# Reading a minibinder's interface with a flavodoxin-like protein

The target is a flavodoxin-like domain-containing protein from Carnobacteriaceae. Its site combines loops around Tyr55, Gln87 and Phe118 with a helix carrying Ile130, Lys133 and Val134. A 63-residue minibinder meets it with two helices and a C-terminal tail.

Target sequence: MKTLIAYASKHGCTEKCAKLLEEHLDGETERVNLRDQTEVDFSKYDTVVLGSPVYVGKILKEVDTFAKTNLNELEQKTIGLFICGMQEEHTLRNELEVNYTTELQDKAVIRECFGGAFDFSDMNFVEKMITKKVAKIDKDVSAIREDVIHSFAKTLNQQH

Starting binder: GEEEIDALLSEFSPDQAEALRLLVKLYEKEQGLDEEATIEIARRIVKRRKESDNPFAAFTIFI

Modelled complex:
């Protein structure tokens, strides 16, 4: 199994989740942050995982554009989809269902919510001020669902 | 425009309204939103903030 994890991450949570996922996948795995790189050689991979935080109900534009632009290539692969977020479970499930293309939703062998985390060291002053005033949070918080990440990887490994 | 966003934020305290406005501007910049999409995002943020005691309901753009 040769896996691409194509994700977008600004503040490190989705990247951390992608690293944890990579640790549990069989075979060769490559991680690409789509904020840094938009071109991919799909011939190298049989499996593609797409991942993004959900910002106010939407995956990041870099992932959304990548999924739409490369749909024909992606439809030829084993597909996994994930989001990161810290909203209530029912909200996360709804957001998972309405993001990514309908074609990828139907193709995906697994779709999951990995949870999320806030790390104040990854925030600038304005971001910290917004977090403190709107969410009333002054400490790092981690709610990454490592058991879900492990089960997600297990499902993909079983496709081979 | 800003008038529509100001109206959405009018029921919050001055400190929260300022923070929510900045949140909307950051999201607009990060996602390259036009004016209509920015107003829609502002509506979603306000609705989520009003409907839930979960601090993350309106607010996950820094994960």
């Amino acid at each position: 199994m040769k896996t691409l994890i194509a994700y977008a991450s600004k503040h490190g949570c989705t990247e951390k989740c992608a690293k944890l996922l990579e640790e549990h996948l069989d075979g060769e795995t490559e991680r690409v942050n789509l904020r840094d790189q938009t071109e991919v050689d799909f011939s190298k991979y049989d499996t593609v995982v797409l991942g993004s935080p959900v910002y106010v109900g939407k995956i990041l534009k870099e992932v959304d554009t990548f999924a739409k632009t490369n749909l024909n290539e992606l439809e030829q692969k084993t597909i996994g989809l994930f989001i990161c977020g810290m909203q209530e479970e029912h909200t996360l499930r709804n957001e998972l269902e309405v993001n990514y293309t309908t074609e990828l939703q139907d193709k995906a062998v697994i779709r999951e919510c990995f949870g999320g985390a806030f790390d104040f060291s990854d925030m600038n002053f304005v971001e910290k001020m917004i977090t403190k005033k709107v969410a009333k949070i002054d400490k790092d918080v981690s709610a990454i669902r490592e058991d879900v990440i492990h089960s997600f990887a297990k499902t993909l490994n079983q496709q081979h | 425009g800003e008038e529509e966003i100001d109206a959405l934020l009018s029921e919050f305290s001055p400190d929260q309204a300022e923070a929510l406005r900045l949140l909307v501007k950051l999201y607009e910049k990060e996602q390259g939103l036009d004016e209509e999409a920015t107003i829609e995002i502002a509506r979603r943020i306000v609705k989520r903030r009003k409907e839930s005691d979960n601090p993350f309901a309106a607010f996950t753009i820094f994960i």

All structures and changes in binding here are computed, not measured. Each round makes two swaps in the binder and compares the result with the reference, the best design so far.

## Round 1: Positions 30 and 48

What happens with lysine in place of Glu30 and histidine in place of Arg48? Glu30 forms salt bridges with target Lys10 and Arg35, and Arg48 with target Glu95.

Prediction: Affinity falls, and no reliable bound arrangement emerges. Reversing one charge and largely removing another probably disrupts both pairings.

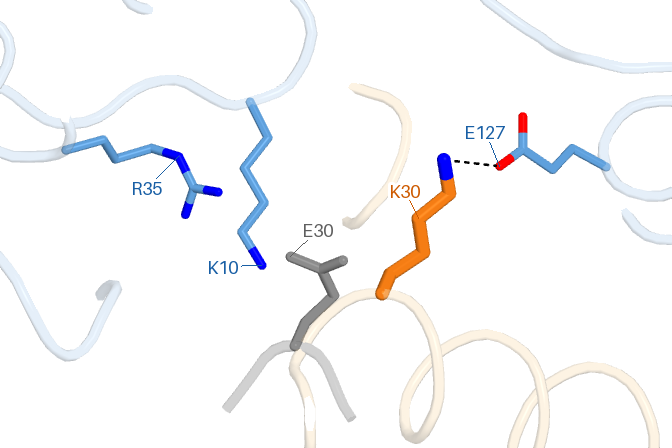
Lysine in place of Glu30 near target Lys10 and Arg35, with the old side chain gray, the new one orange and target residues blue. Each close-up shows one of several predicted models, with close polar atoms joined by dashes; the text counts only contacts that most of the models share.

## Round 2: Positions 57 and 61

How does the tail take glycine in place of Ala57 and leucine in place of Ile61? Ala57 grazes target Gln87, while Ile61 rests on target Tyr55 and hydrogen-bonds to it through the backbone.

Prediction: Affinity holds about level, so the reference stays. Leu61 meets target Thr131 instead, and Gly57 makes only glancing contacts. New packing may offset what is lost.

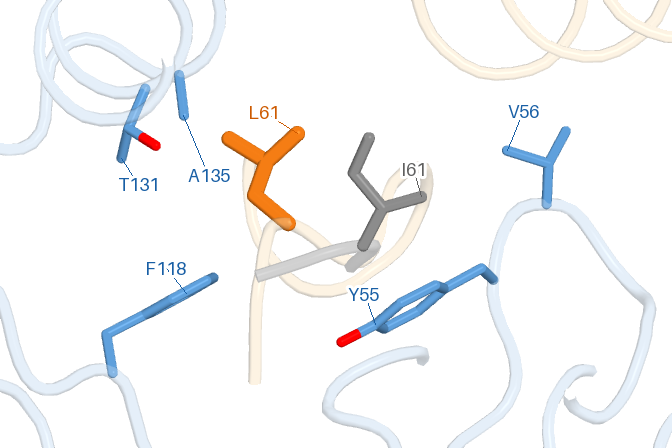
Leucine in place of Ile61, with target Tyr55 and Thr131.

## Round 3: Positions 41 and 62

What follows from leucine in place of Ile41 and asparagine in place of Phe62? Ile41 touches target Val56; Phe62 nestles among target His11, Phe118, Met123, Glu127 and Ile130.

Prediction: Affinity is essentially unchanged, and neither swap is kept. Leu41 still touches Val56. Asn62 retains Met123 and hydrogen-bonds to the backbone of target Asp119, perhaps compensating for the missing ring.

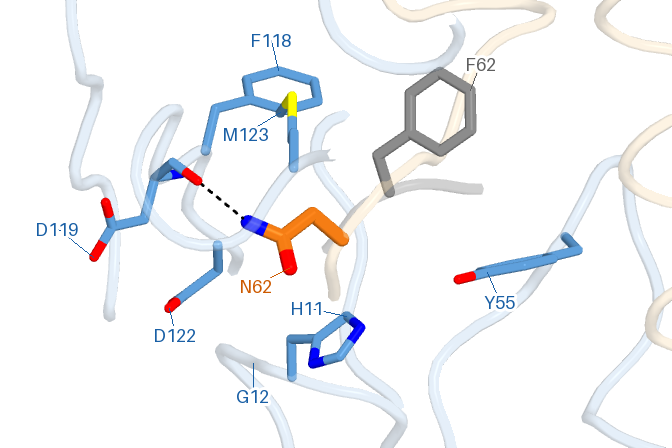
Asparagine in place of Phe62, with target Phe118, Asp119 and Met123.

## Round 4: Positions 19 and 60

What about glycine in place of Ala19 and aspartate in place of Thr60? Ala19 lies against target Lys133. Thr60 touches target Gln87 and hydrogen-bonds to the backbone of target Val54.

Prediction: Affinity rises, making this the new reference. Asp60 hydrogen-bonds to Gln87 and the backbone of target Val56, despite the like charge of target Glu95 nearby. Gly19 hardly makes contact, but binder Glu18 now pairs with Lys133. These polar links plausibly help, though neither swap is tested alone.

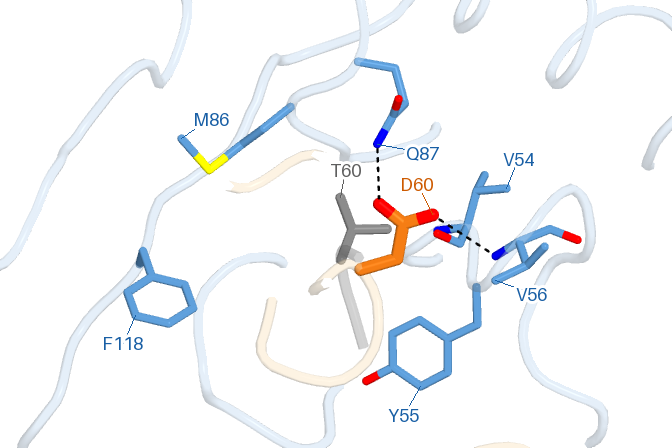
Aspartate in place of Thr60, with target Val54, Tyr55, Val56 and Gln87.

## Round 5: Positions 49 and 62

Where do glycine in place of Arg49 and leucine in place of Phe62 lead? Arg49 touches target Val134 and hydrogen-bonds to its backbone. Phe62 contacts target Phe118, Met123, Glu127 and Ile130.

Prediction: Affinity falls, and the reference stands. Gly49 has no lasting contact, and Leu62 gains target His11 but loses Ile130. Glycine may also loosen the binder's helix.

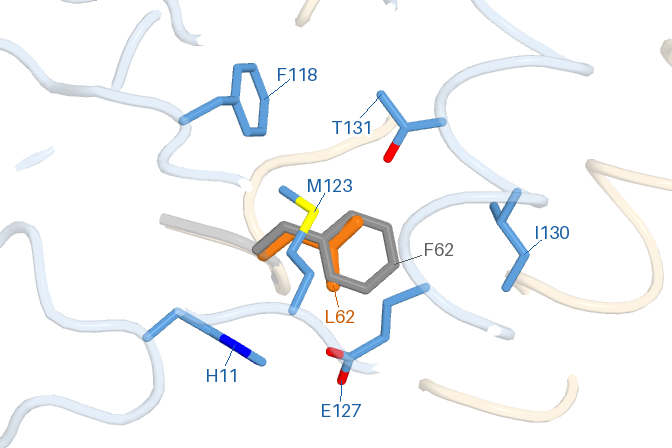
Leucine in place of Phe62, with target His11, Phe118, Met123 and Ile130.

## Round 6: Positions 20 and 62

What if aspartate in place of Leu20 accompanies leucine in place of Phe62? Leu20 leans on target Val134, and Phe62 sits as before.

Prediction: Affinity falls sharply, so both are dropped. Leu62 makes the same contacts as in round 5, while Asp20 scarcely reaches Val134. A charge facing nonpolar surface is a likely reason for the steeper loss.

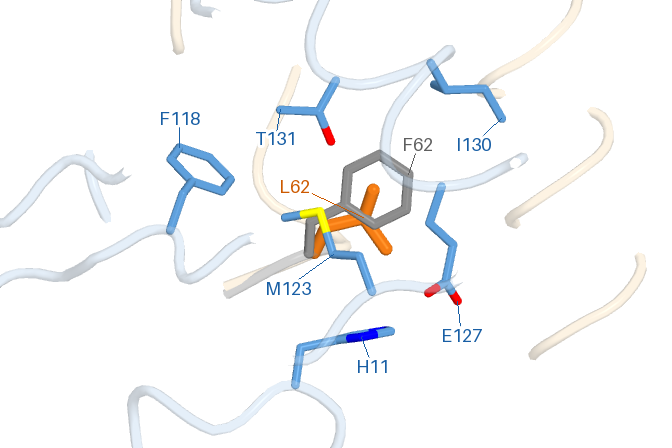
Leucine in place of Phe62, beside target Phe118, Glu127 and Ile130.

## Round 7: Positions 20 and 22

How do valine in place of Leu20 and phenylalanine in place of Leu22 fare? The two leucines cover target Val134 and Ile130, respectively.

Prediction: The pair lowers affinity and is set aside. Phe22 adds target Val126, but Val20 loses steady contact, and binder Leu23 and Leu26 leave Ile130. Size and shape seem to matter even among hydrophobic residues.

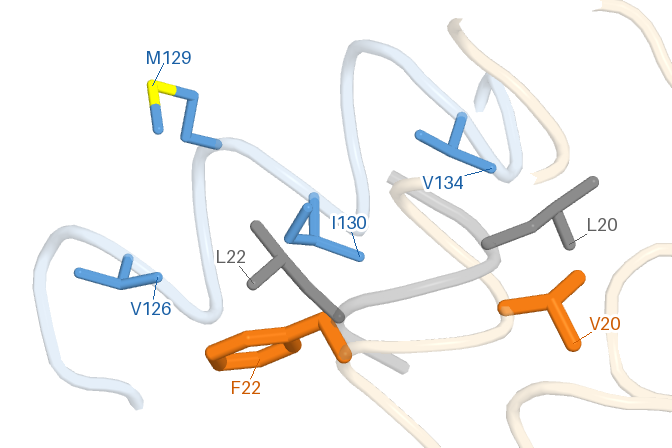
Valine in place of Leu20 and phenylalanine in place of Leu22, with target Val126, Ile130 and Val134.

## Round 8: Positions 44 and 49

What comes of glutamine in place of Arg44 and tryptophan in place of Arg49? Arg44 lies on target Val56, and Arg49 hydrogen-bonds to the backbone of target Val134.

Prediction: Affinity falls, leaving the reference as it is. Gln44 keeps Val56; Trp49 covers Val134 and target Ala135 without the hydrogen bond. The contacts alone do not settle the cause.

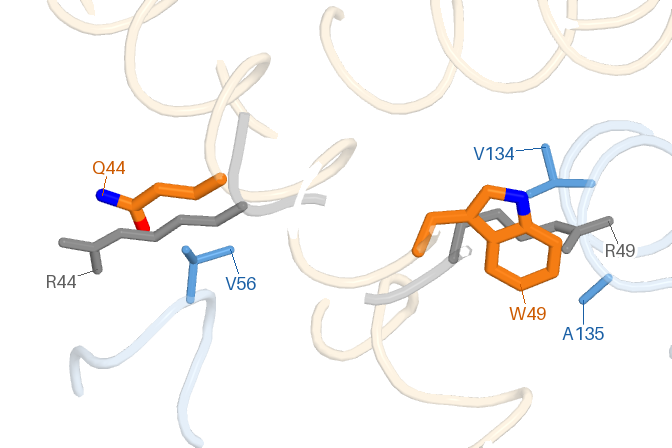
Glutamine in place of Arg44 and tryptophan in place of Arg49, with target Val56, Val134 and Ala135.

## Round 9: Positions 49 and 62

And alanine in place of Arg49, with asparagine in place of Phe62? Arg49 holds target Val134, and Phe62 fills the patch around target Phe118 and Met123.

Prediction: Affinity falls steeply, with no trustworthy bound structure, and both are discarded. Asn62 was tolerated in round 3, so its effect may depend on the surrounding design, or Ala49 may be responsible.

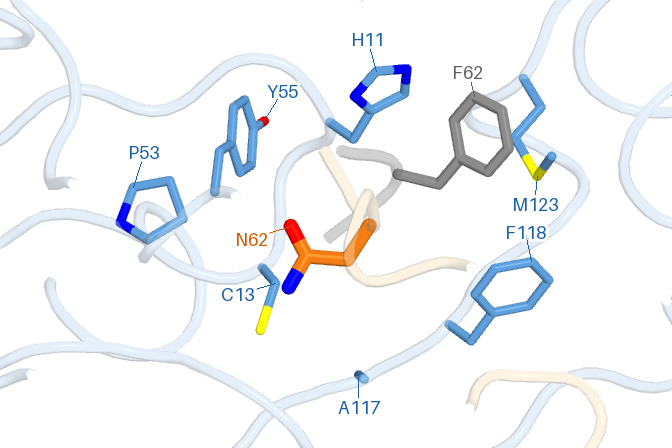
Asparagine in place of Phe62, overlaid on the earlier design's pose, with target His11, Phe118 and Met123.

## Round 10: Positions 48 and 59

What do methionine in place of Arg48 and tyrosine in place of Phe59 do? Arg48 pairs with target Glu95. Phe59 sits among target Phe118, Thr131, Val134, Ala135 and Ile137.

Prediction: A large fall in affinity rules out this pair. Met48 cannot form the salt bridge. Tyr59 hydrogen-bonds to the Ala135 backbone but leaves Phe118, Thr131 and Ile137, suggesting that its hydroxyl suits this nonpolar pocket poorly.

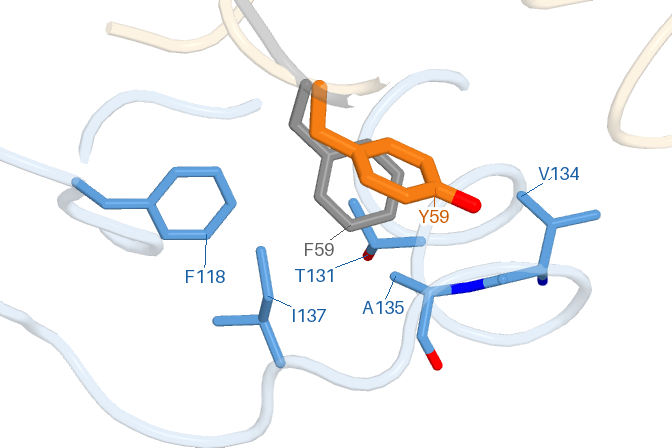
Tyrosine in place of Phe59, with target Phe118, Val134 and Ala135.

## Round 11: Positions 16 and 59

What changes with lysine in place of Gln16 and leucine in place of Phe59? Gln16 brushes target Lys133 and Val134; Phe59 occupies the pocket by target Phe118.

Prediction: Affinity rises, and both swaps carry forward. Lys16 remains peripheral, while Leu59 keeps just Phe118 and Val134. Leucine may fit more comfortably, although the thinner contacts do not explain the gain.

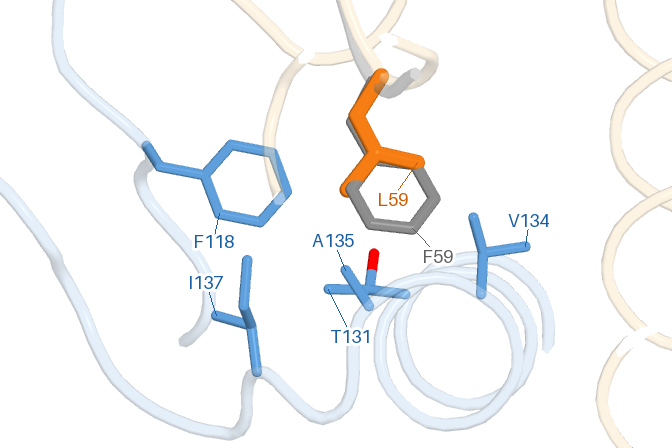
Leucine in place of Phe59, with target Phe118, Thr131 and Val134.

## Round 12: Positions 55 and 56

How does binding respond to histidine in place of Pro55 and proline in place of Phe56? Pro55 touches target Ile137, and Phe56 spans target Met86, Phe118, Ile137 and Val141.

Prediction: Affinity falls a long way, and the reference is retained. His55 makes little contact, Pro56 misses Phe118 and Val141, and hydrogen bonds to target Met86, Gln87 and Glu88 disappear. Moving the proline probably reshapes the loop while removing an aromatic anchor.

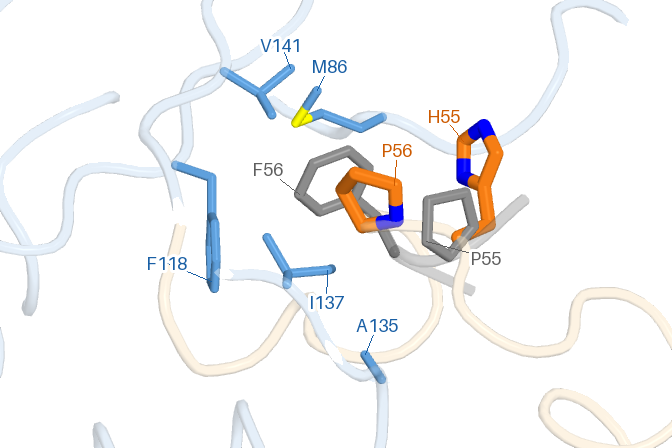
Histidine in place of Pro55 and proline in place of Phe56, with target Met86, Phe118, Ile137 and Val141.

## Round 13: Positions 29 and 49

What results from arginine in place of Lys29 and leucine in place of Arg49? Lys29 has no persistent target contact; Arg49 hydrogen-bonds to the backbone of target Val134.

Prediction: Affinity rises, and this design becomes the reference. Neither new side chain steadily touches the target. Elsewhere, binder Lys16, Leu26 and Arg48 settle onto target Val134, Ile130 and Gln87, respectively. The benefit looks indirect, and the Arg49 hydrogen bond appears dispensable.

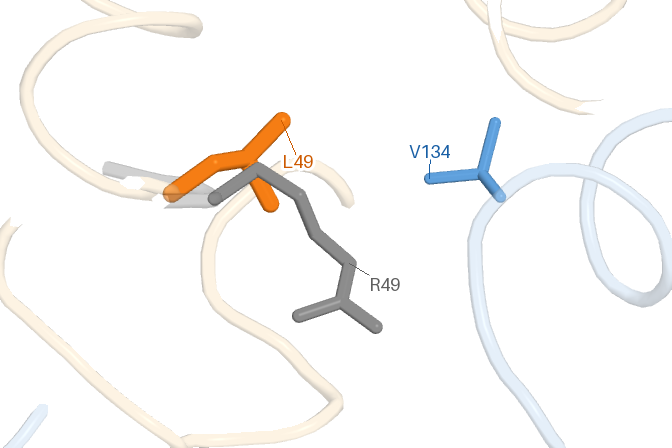
Leucine in place of Arg49, with target Val134.

## Round 14: Positions 55 and 58

What is the effect of aspartate in place of Pro55 and phenylalanine in place of Ala58? Pro55 rests on target Ile137, and Ala58 skims target Val134.

Prediction: Affinity falls heavily, so neither stays. Asp55 shifts to target Ala135, and Phe58 presses on Val134. Lost proline rigidity or added bulk could unsettle the loop.

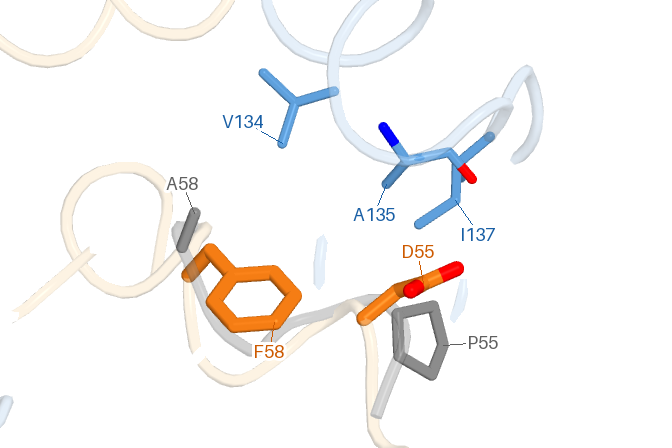
Aspartate in place of Pro55 and phenylalanine in place of Ala58, with target Val134, Ala135 and Ile137.

## Round 15: Positions 57 and 58

What about glycine in place of Ala57 and lysine in place of Ala58? Ala57's backbone now hydrogen-bonds to target Gln87, while Ala58 lightly touches target Val134.

Prediction: The reference stays, as affinity falls sharply. Lys58 only grazes Val134, and binder positions 56, 57 and 60 all lose hydrogen bonds to Gln87. Gly57 was tolerated in round 2, before this network formed, so either lysine or glycine's flexibility could be the cause.

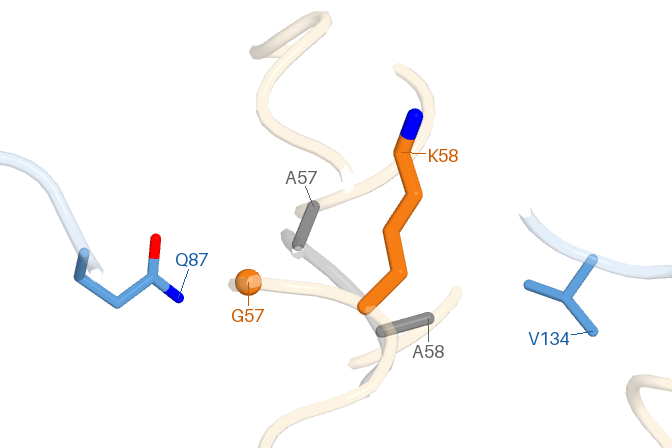
Glycine in place of Ala57 and lysine in place of Ala58, with target Gln87 and Val134.

## Round 16: Positions 15 and 54

What happens with glutamate in place of Asp15 and valine in place of Asn54? Asp15 forms a salt bridge with target Lys133, and Asn54 hydrogen-bonds to the backbone of target Met86.

Prediction: Affinity falls substantially, and both are rejected. Glu15 touches Lys133 without the salt bridge. Val54's side chain cannot hydrogen-bond, and neighboring bonds to target Gln87 and Glu88 vanish too, suggesting that asparagine organizes this loop.

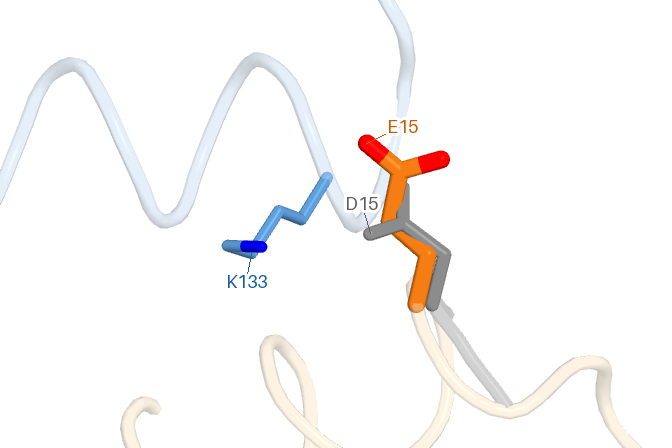
Glutamate in place of Asp15, with target Lys133.

## The resulting design

The best design comes from round 13 and carries Lys16, Gly19, Arg29, Leu49, Leu59 and Asp60. Its predicted affinity is far above the starting binder's, and its interface is modelled with confidence.

Final binder: GEEEIDALLSEFSPDKAEGLRLLVKLYEREQGLDEEATIEIARRIVKRLKESDNPFAALDIFI

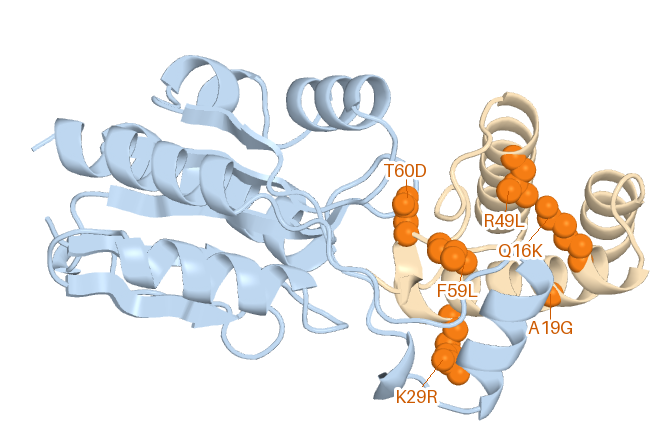
The final complex, with the target pale blue, the binder pale orange and side chains that differ from the start as orange spheres.

## What this target wants

The predictions favor a tail that gathers hydrophobic side chains around target Phe118: binder Phe56, Leu59, Phe62 and Ile63. Polar links position that tail, with binder Asn54 bonding to target Met86 and Asp60 to target Val56 and Gln87. Along the helices, they favor binder leucines at 20, 22, 23 and 26 against target Val134 and Ile130, and binder Asp15, Glu30 and Arg48 opposite target Lys133, Lys10 and Glu95, respectively.

Designs are predicted to fare worse when they break those charge pairs, replace binder Pro55, enlarge Ala58, shorten or charge Leu20, or put tyrosine at 59. Because every swap comes with a partner, these preferences remain inferences about individual positions.